An isoleucine on a β-strand, flanked by a valine, a tyrosine and several charged side chains, marked the site addressed by this 63-residue helical minibinder. The target was a Pseudomonas ribosome hibernation-promoting factor of the HPF/YfiA family. All structures and binding outcomes described here were predicted by a model rather than measured.

Target sequence: MQIEVTGRKIELTDSIREKASIAFNKLNDHYSGMKASLIFEKEKFRFRALTEYTCDKGGVYIAEAYHEDLYHAIDLACDKLRNQLSSKRTTH

Starting binder: MSEREFDRLHREFLRKLREGSLEGALDVYRRLMDAVQSYGPISRSILRRLRAARAEAERAAAQ

Predicted structure:
């Protein structure tokens, strides 16, 4: 699975890249994906994590979350992706 | 999310921008994101249009 991570106004560190990779690979274990991307950004008092997840069966899932801690924001965004993926939506 | 539902909200977003109502435009953008997150997956067409709307919202907020 292809994983892309981009920081806006925040330095992209190896720790952030690893966190995103772990979170996306957990999704990939149950919901086969072709590509996953994280765009993260610092706002005044919180971080924003925007995720895009492209499945093998087509279609793109998008989720965003905010938290005072970036790693939490990433987890929340990925939880939203999992909720969408687990709802068994079919696109033919 | 249907193309029709996206088109409706996107037109409202553009209307708010033309009126100079930045707060209103960003509020409509949040409603777009809420809908997209509720009705995954989305088509590539909607994805491209959403990314464009996000870029416009970011430019407006920076002014």
């Amino acid at each position: 699975m292809q994983i892309e991570v981009t920081g806006r106004k925040i330095e992209l560190t190896d720790s952030i890249r690893e966190k995103a990779s772990i979170a996306f690979n957990k999704l990939n274990d149950h919901y086969s994906g072709m590509k996953a991307s994280l765009i993260f950004e610092k706002e005044k008092f919180r971080f924003r994590a925007l995720t895009e997840y492209t499945c093998d069966k087509g279609g793109v899932y998008i989720a965003e979350a905010y938290h005072e801690d970036l790693y939490h924001a990433i987890d929340l965004a990925c939880d939203k992706l999992r909720n969408q993926l687990s709802s068994k939506r079919t696109t033919h | 999310m249907s193309e029709r539902e996206f088109d409706r909200l996107h037109r409202e977003f553009l209307r708010k921008l033309r009126e100079g109502s930045l707060e209103g435009a960003l509020d409509v953008y949040r409603r777009l994101m809420d809908a997209v997150q509720s009705y995954g997956p989305i088509s590539r067409s909607i994805l491209r249009r959403l990314r464009a709307a996000r870029a416009e919202a970011e430019r407006a907020a920076a002014q």

Each design was made from, and compared with, the best one so far, called the reference.

Ile42Asn was inferior to the starting binder by the score. In the loop between binder helices 2 and 3, Ile42 had formed a backbone-to-backbone hydrogen bond with target Val60 and packed against Val60 and Ile62. With asparagine, the binder had no reliable placement, probably because a polar amide suited this hydrophobic patch poorly.

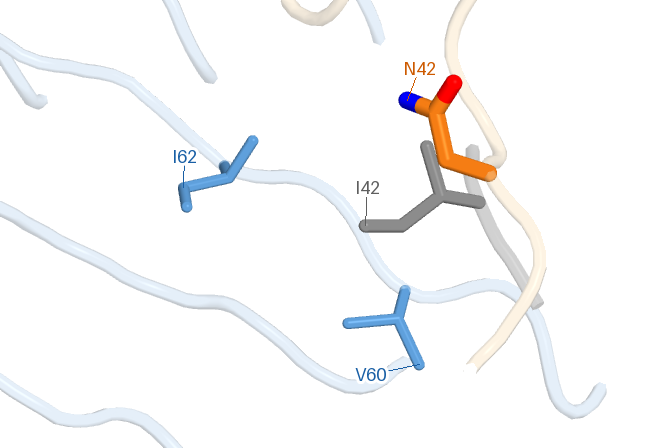
Ile42Asn beside target Val60 and Ile62, with the old side chain gray, the new one orange and target residues blue. In every panel, a dashed line is a polar contact in that particular model; some don't hold up in repeat predictions, and the text doesn't count them.

Pro41Trp + Glu58Gln was computed to be highly unfavorable. Loop residue Pro41 had rested on target Gly59 and Tyr61, while Glu58 in helix 3 had formed a salt bridge with target Arg8, close to the like-charged target Glu41. The modelled complex became uncertain. Added bulk in the loop, the lost charge pair or both could have been responsible.

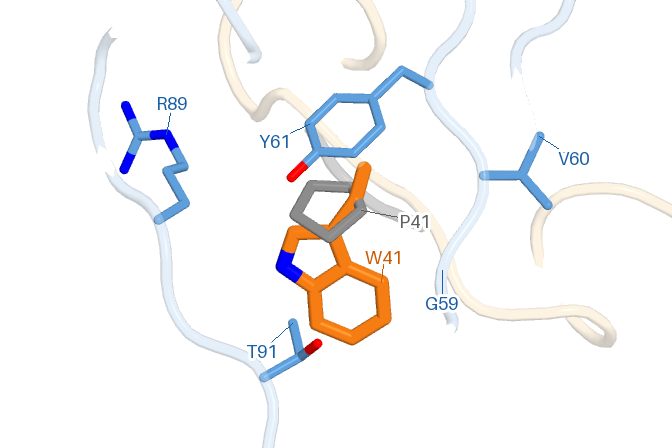
Pro41Trp overlaid on the reference pose, near target Gly59, Val60 and Tyr61.

Ala55Glu left the score about level and was not kept. Alanine, in helix 3, had made no consistent contact, whereas glutamate paired with target Arg8. Binder Glu58 also gained a salt bridge to target Arg48, but binder Ile42 lost its packing against target Ile62, which may have offset the gains.

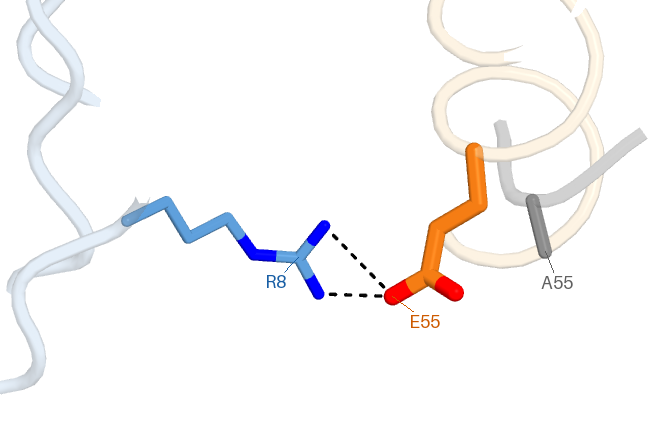
Ala55Glu with target Arg8.

Val36Lys was predicted to diminish binding sharply. The valine in helix 2 had lain against target Ile62, and the lysine design could not be placed with confidence. A long, charged side chain was presumably a poor partner for isoleucine, which offers nothing to replace the water around a charge.

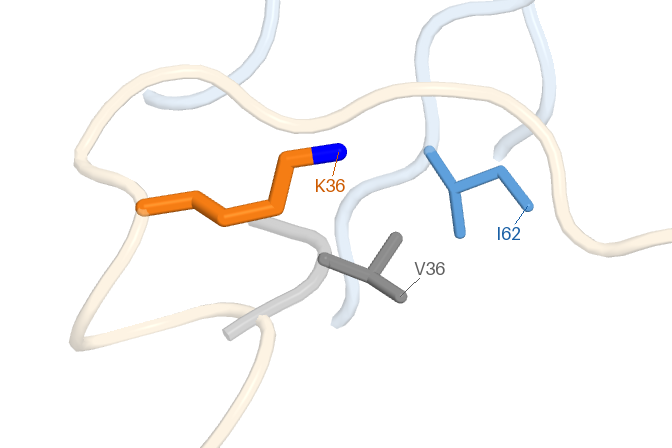
Val36Lys superimposed on the reference pose, beside target Ile62.

Met33Tyr + Arg51Glu proved far inferior by the score. Met33 in helix 2 had packed against target Glu64, and Arg51 in helix 3 had paired with target Glu52. No dependable arrangement remained. The charge reversal could have turned attraction into repulsion, and a rigid ring might have fitted worse than flexible methionine, but the effects were not separated.

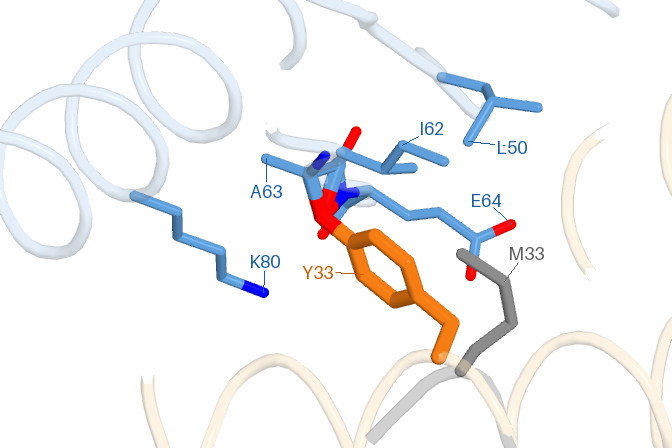
Met33Tyr among target Leu50, Ile62, Ala63, Glu64 and Lys80.

For Gln37Ile, the computed effect was strongly unfavorable. From helix 2, Gln37 had touched target Ala63, hydrogen-bonded to the backbone of target Glu64 and used its own backbone to bond with target Gln84. Isoleucine has no side-chain amide to offer a strand's backbone, a likely reason that the binder's position became uncertain.

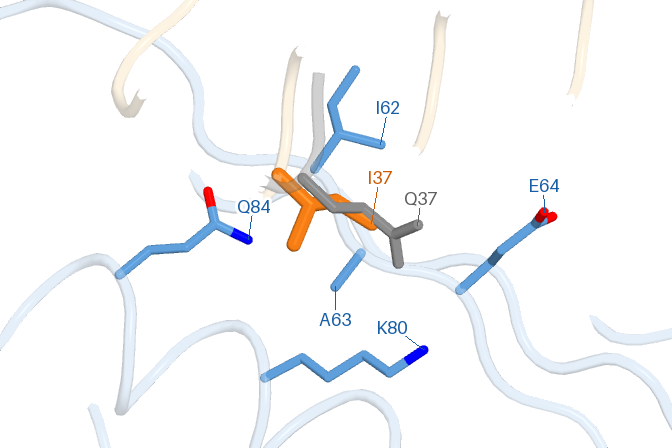
Gln37Ile laid onto the reference pose, near target Ala63, Glu64 and Gln84.

Arg44Glu was predicted to boost binding, and this design became the reference. Neither side chain, early in helix 3, engaged the target consistently, so the contacts did not explain the gain.

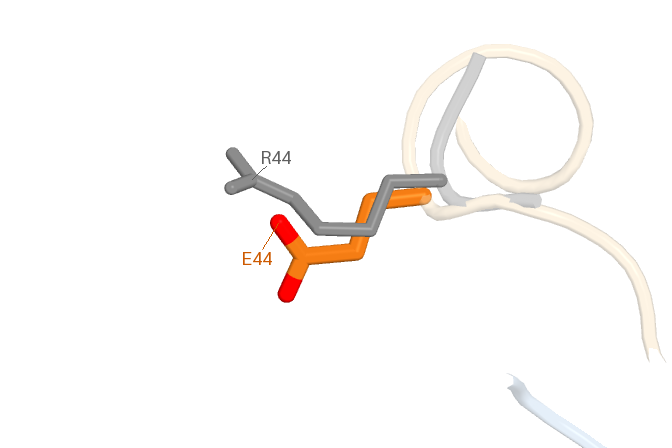
Arg44Glu, with no target residue near enough to draw.

Pro41Glu was far inferior to the new reference by the score. Proline had lain across target Gly59, Val60 and Tyr61, while glutamate gave no convincing complex. The proline ring restricts the backbone and supplies a compact nonpolar surface, and the loop may have needed both properties.

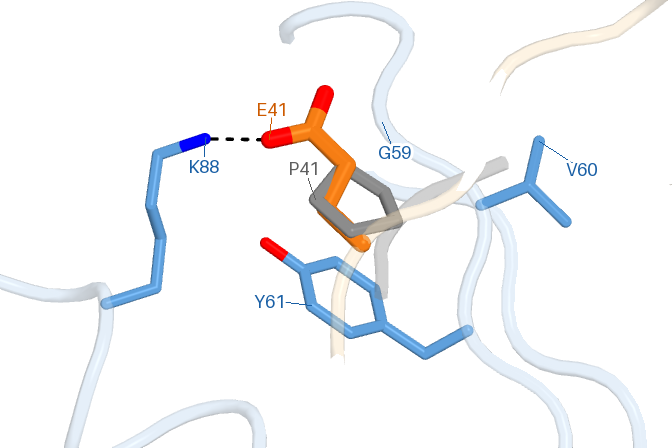
Pro41Glu near target Gly59, Val60, Tyr61 and Lys88.

Gly40Phe brought a large drop in predicted binding. This loop glycine had only grazed target Tyr61 and Gln84, yet replacing it left the docking unresolved. Either there was little room for a side chain, or the turn required backbone angles that glycine adopts most easily.

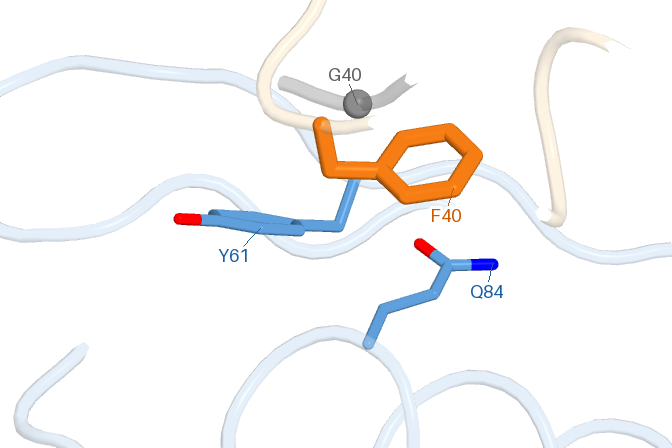
Gly40Phe beside target Tyr61 and Gln84.

Gly40Ser was also computed to be very unfavorable. The light contact with target Tyr61 and Gln84 again gave way to an uncertain complex. Since even a small, polar side chain was not tolerated, the loop seemed to require glycine itself.

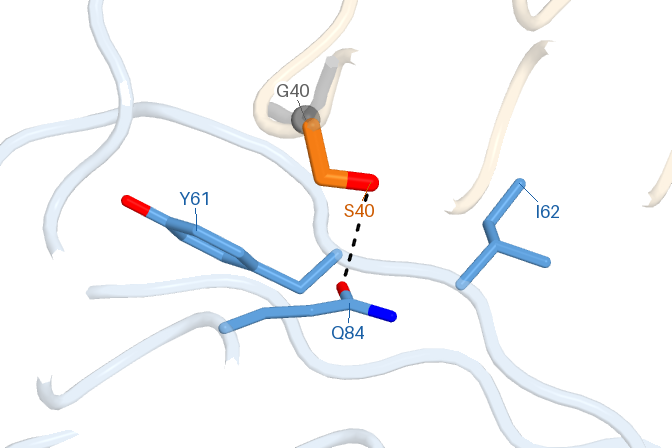
Gly40Ser with target Tyr61, Ile62 and Gln84.

Pro41Asp was predicted to diminish binding greatly. Proline's packing along target Gly59, Val60 and Tyr61 had no reliable replacement. Aspartate and glutamate had both fared badly, as had tryptophan in a double substitution, so losing proline was a simpler explanation than charge alone.

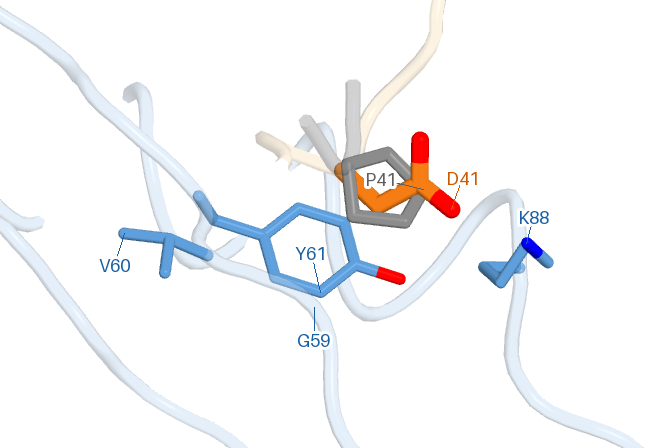
Pro41Asp overlaid on the reference pose, near target Gly59, Val60, Tyr61 and Lys88.

Tyr29Lys came out much inferior by the score. The helix 2 tyrosine had merely brushed target Arg48, but the lysine design lacked a trustworthy placement. Repulsion from that arginine was one possible cause, and loss of an aromatic ring supporting the binder's fold was another.

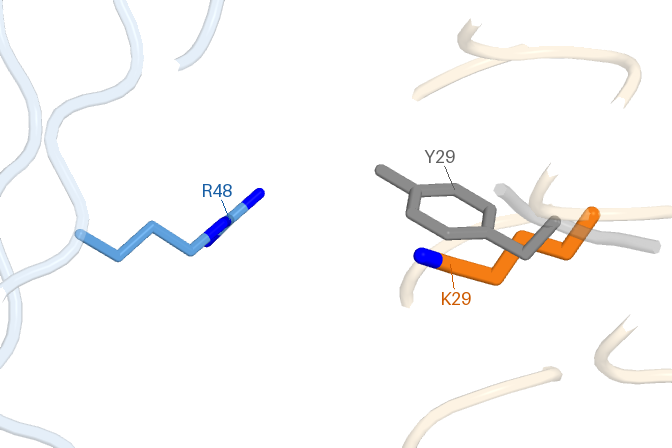
Tyr29Lys beside target Arg48.

Arg54Tyr was computed to be unfavorable. In helix 3, Arg54 had packed against target Leu50 and formed a salt bridge with Glu41, despite lying near the target's positive Arg8 and Arg48. Tyrosine hydrogen-bonded to Glu41 and Arg48 and leaned on Arg48. These contacts and the relief of like-charge crowding apparently did not make up for what arginine had provided.

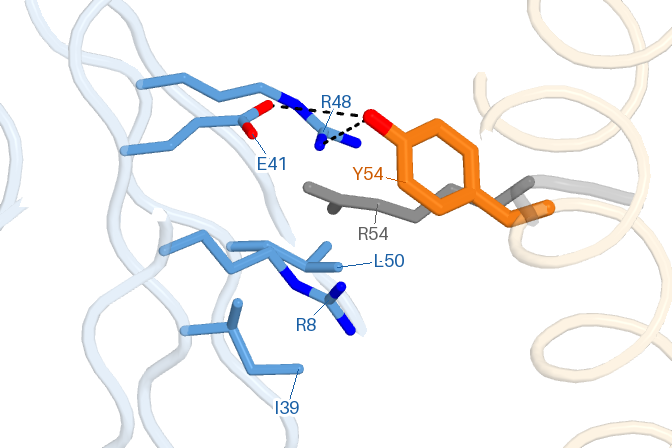
Arg54Tyr among target Arg8, Glu41, Arg48 and Leu50.

Tyr29Phe + Ala55Glu was far superior by the score, and both substitutions joined Arg44Glu in the reference. Tyrosine's faint contact with target Arg48 disappeared, and neither new residue held a steady contact, leaving the gain unexplained at the interface. Phenylalanine did preserve the ring that lysine had removed. Ala55Glu alone had been neutral, but in an earlier background, so neither substitution could be given sole credit.

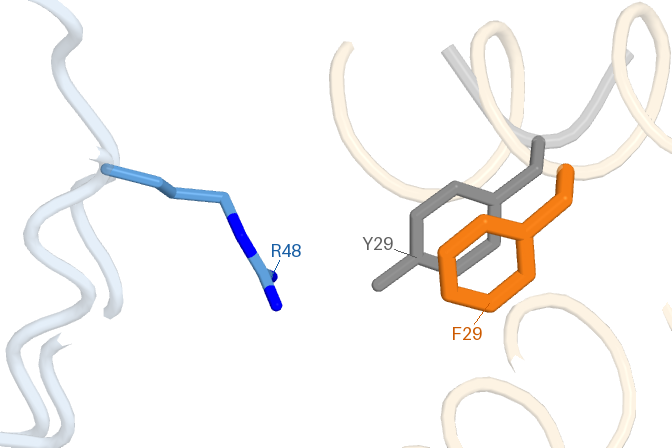
Tyr29Phe with target Arg48.

Arg54Trp was predicted to diminish binding. In this reference, arginine lay against target Leu50 and near the like-charged Arg48, and tryptophan packed against both. A second aromatic had thus fallen short, suggesting that a flexible, positive side chain better suited a surface that also carried glutamates.

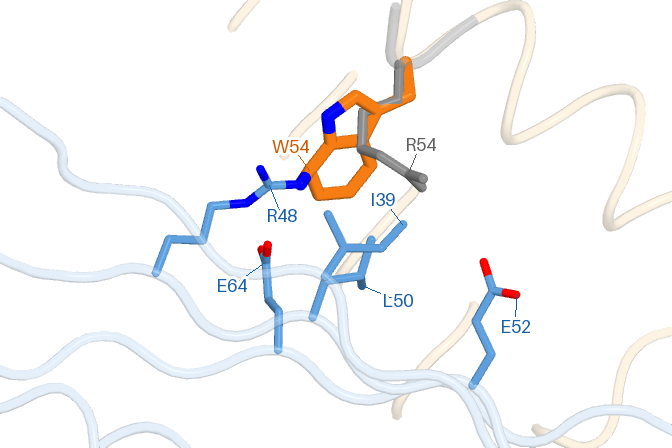
Arg54Trp among target Arg48, Leu50, Glu52 and Glu64.

Ile46Gln was computed to be favorable and was kept. This helix 3 position had no persistent target contact before or after. Glutamine generally suits an exposed helix better than β-branched isoleucine, so the benefit may have arisen within the binder.

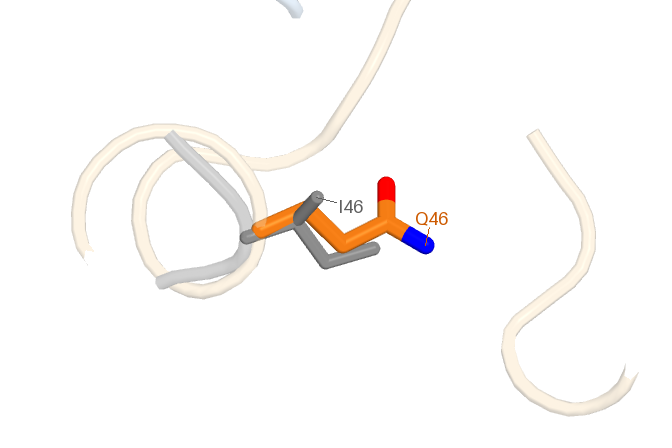
Ile46Gln, with no target residue within drawing range.

The best design overall was Tyr29Phe + Arg44Glu + Ile46Gln + Ala55Glu. It was far superior to the start by the score and had a confidently predicted interface.

Final binder: MSEREFDRLHREFLRKLREGSLEGALDVFRRLMDAVQSYGPISESQLRRLRAAREEAERAAAQ

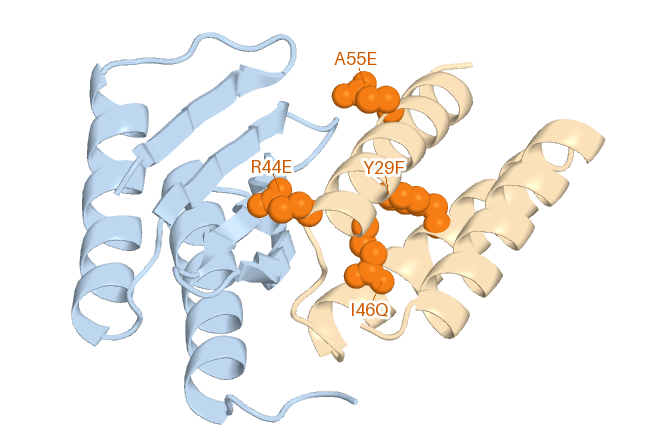
The final complex, with the target pale blue, the binder pale orange and the substituted side chains as orange spheres.

The predictions favored a binder that followed the target strand from Gly59 to Glu64. Its loop needed Gly40, Pro41 and a hydrophobic Ile42, whose backbone paired with target Val60. Helix 2 supplied nonpolar Val36 against target Ile62 and the Gln37 amide for the backbone of target Glu64. Binder Met33 and Leu47 added packing, although neither was tested alone.

Helix 3 supplied complementary charges. In the final model, binder Arg51 paired with target Glu52 and binder Arg54 with target Glu64, while binder Glu55 and Glu58 met target Arg8, with Glu58 also reaching target Arg48.

The predictions disfavored replacing the binder's Gly40 or Pro41, putting polar or charged groups on the hydrophobic patch, removing the Gln37 amide, or placing lysine at position 29 or aromatics at 54. They favored preserving the central contacts and varying positions with little direct contact, where every retained substitution had been made.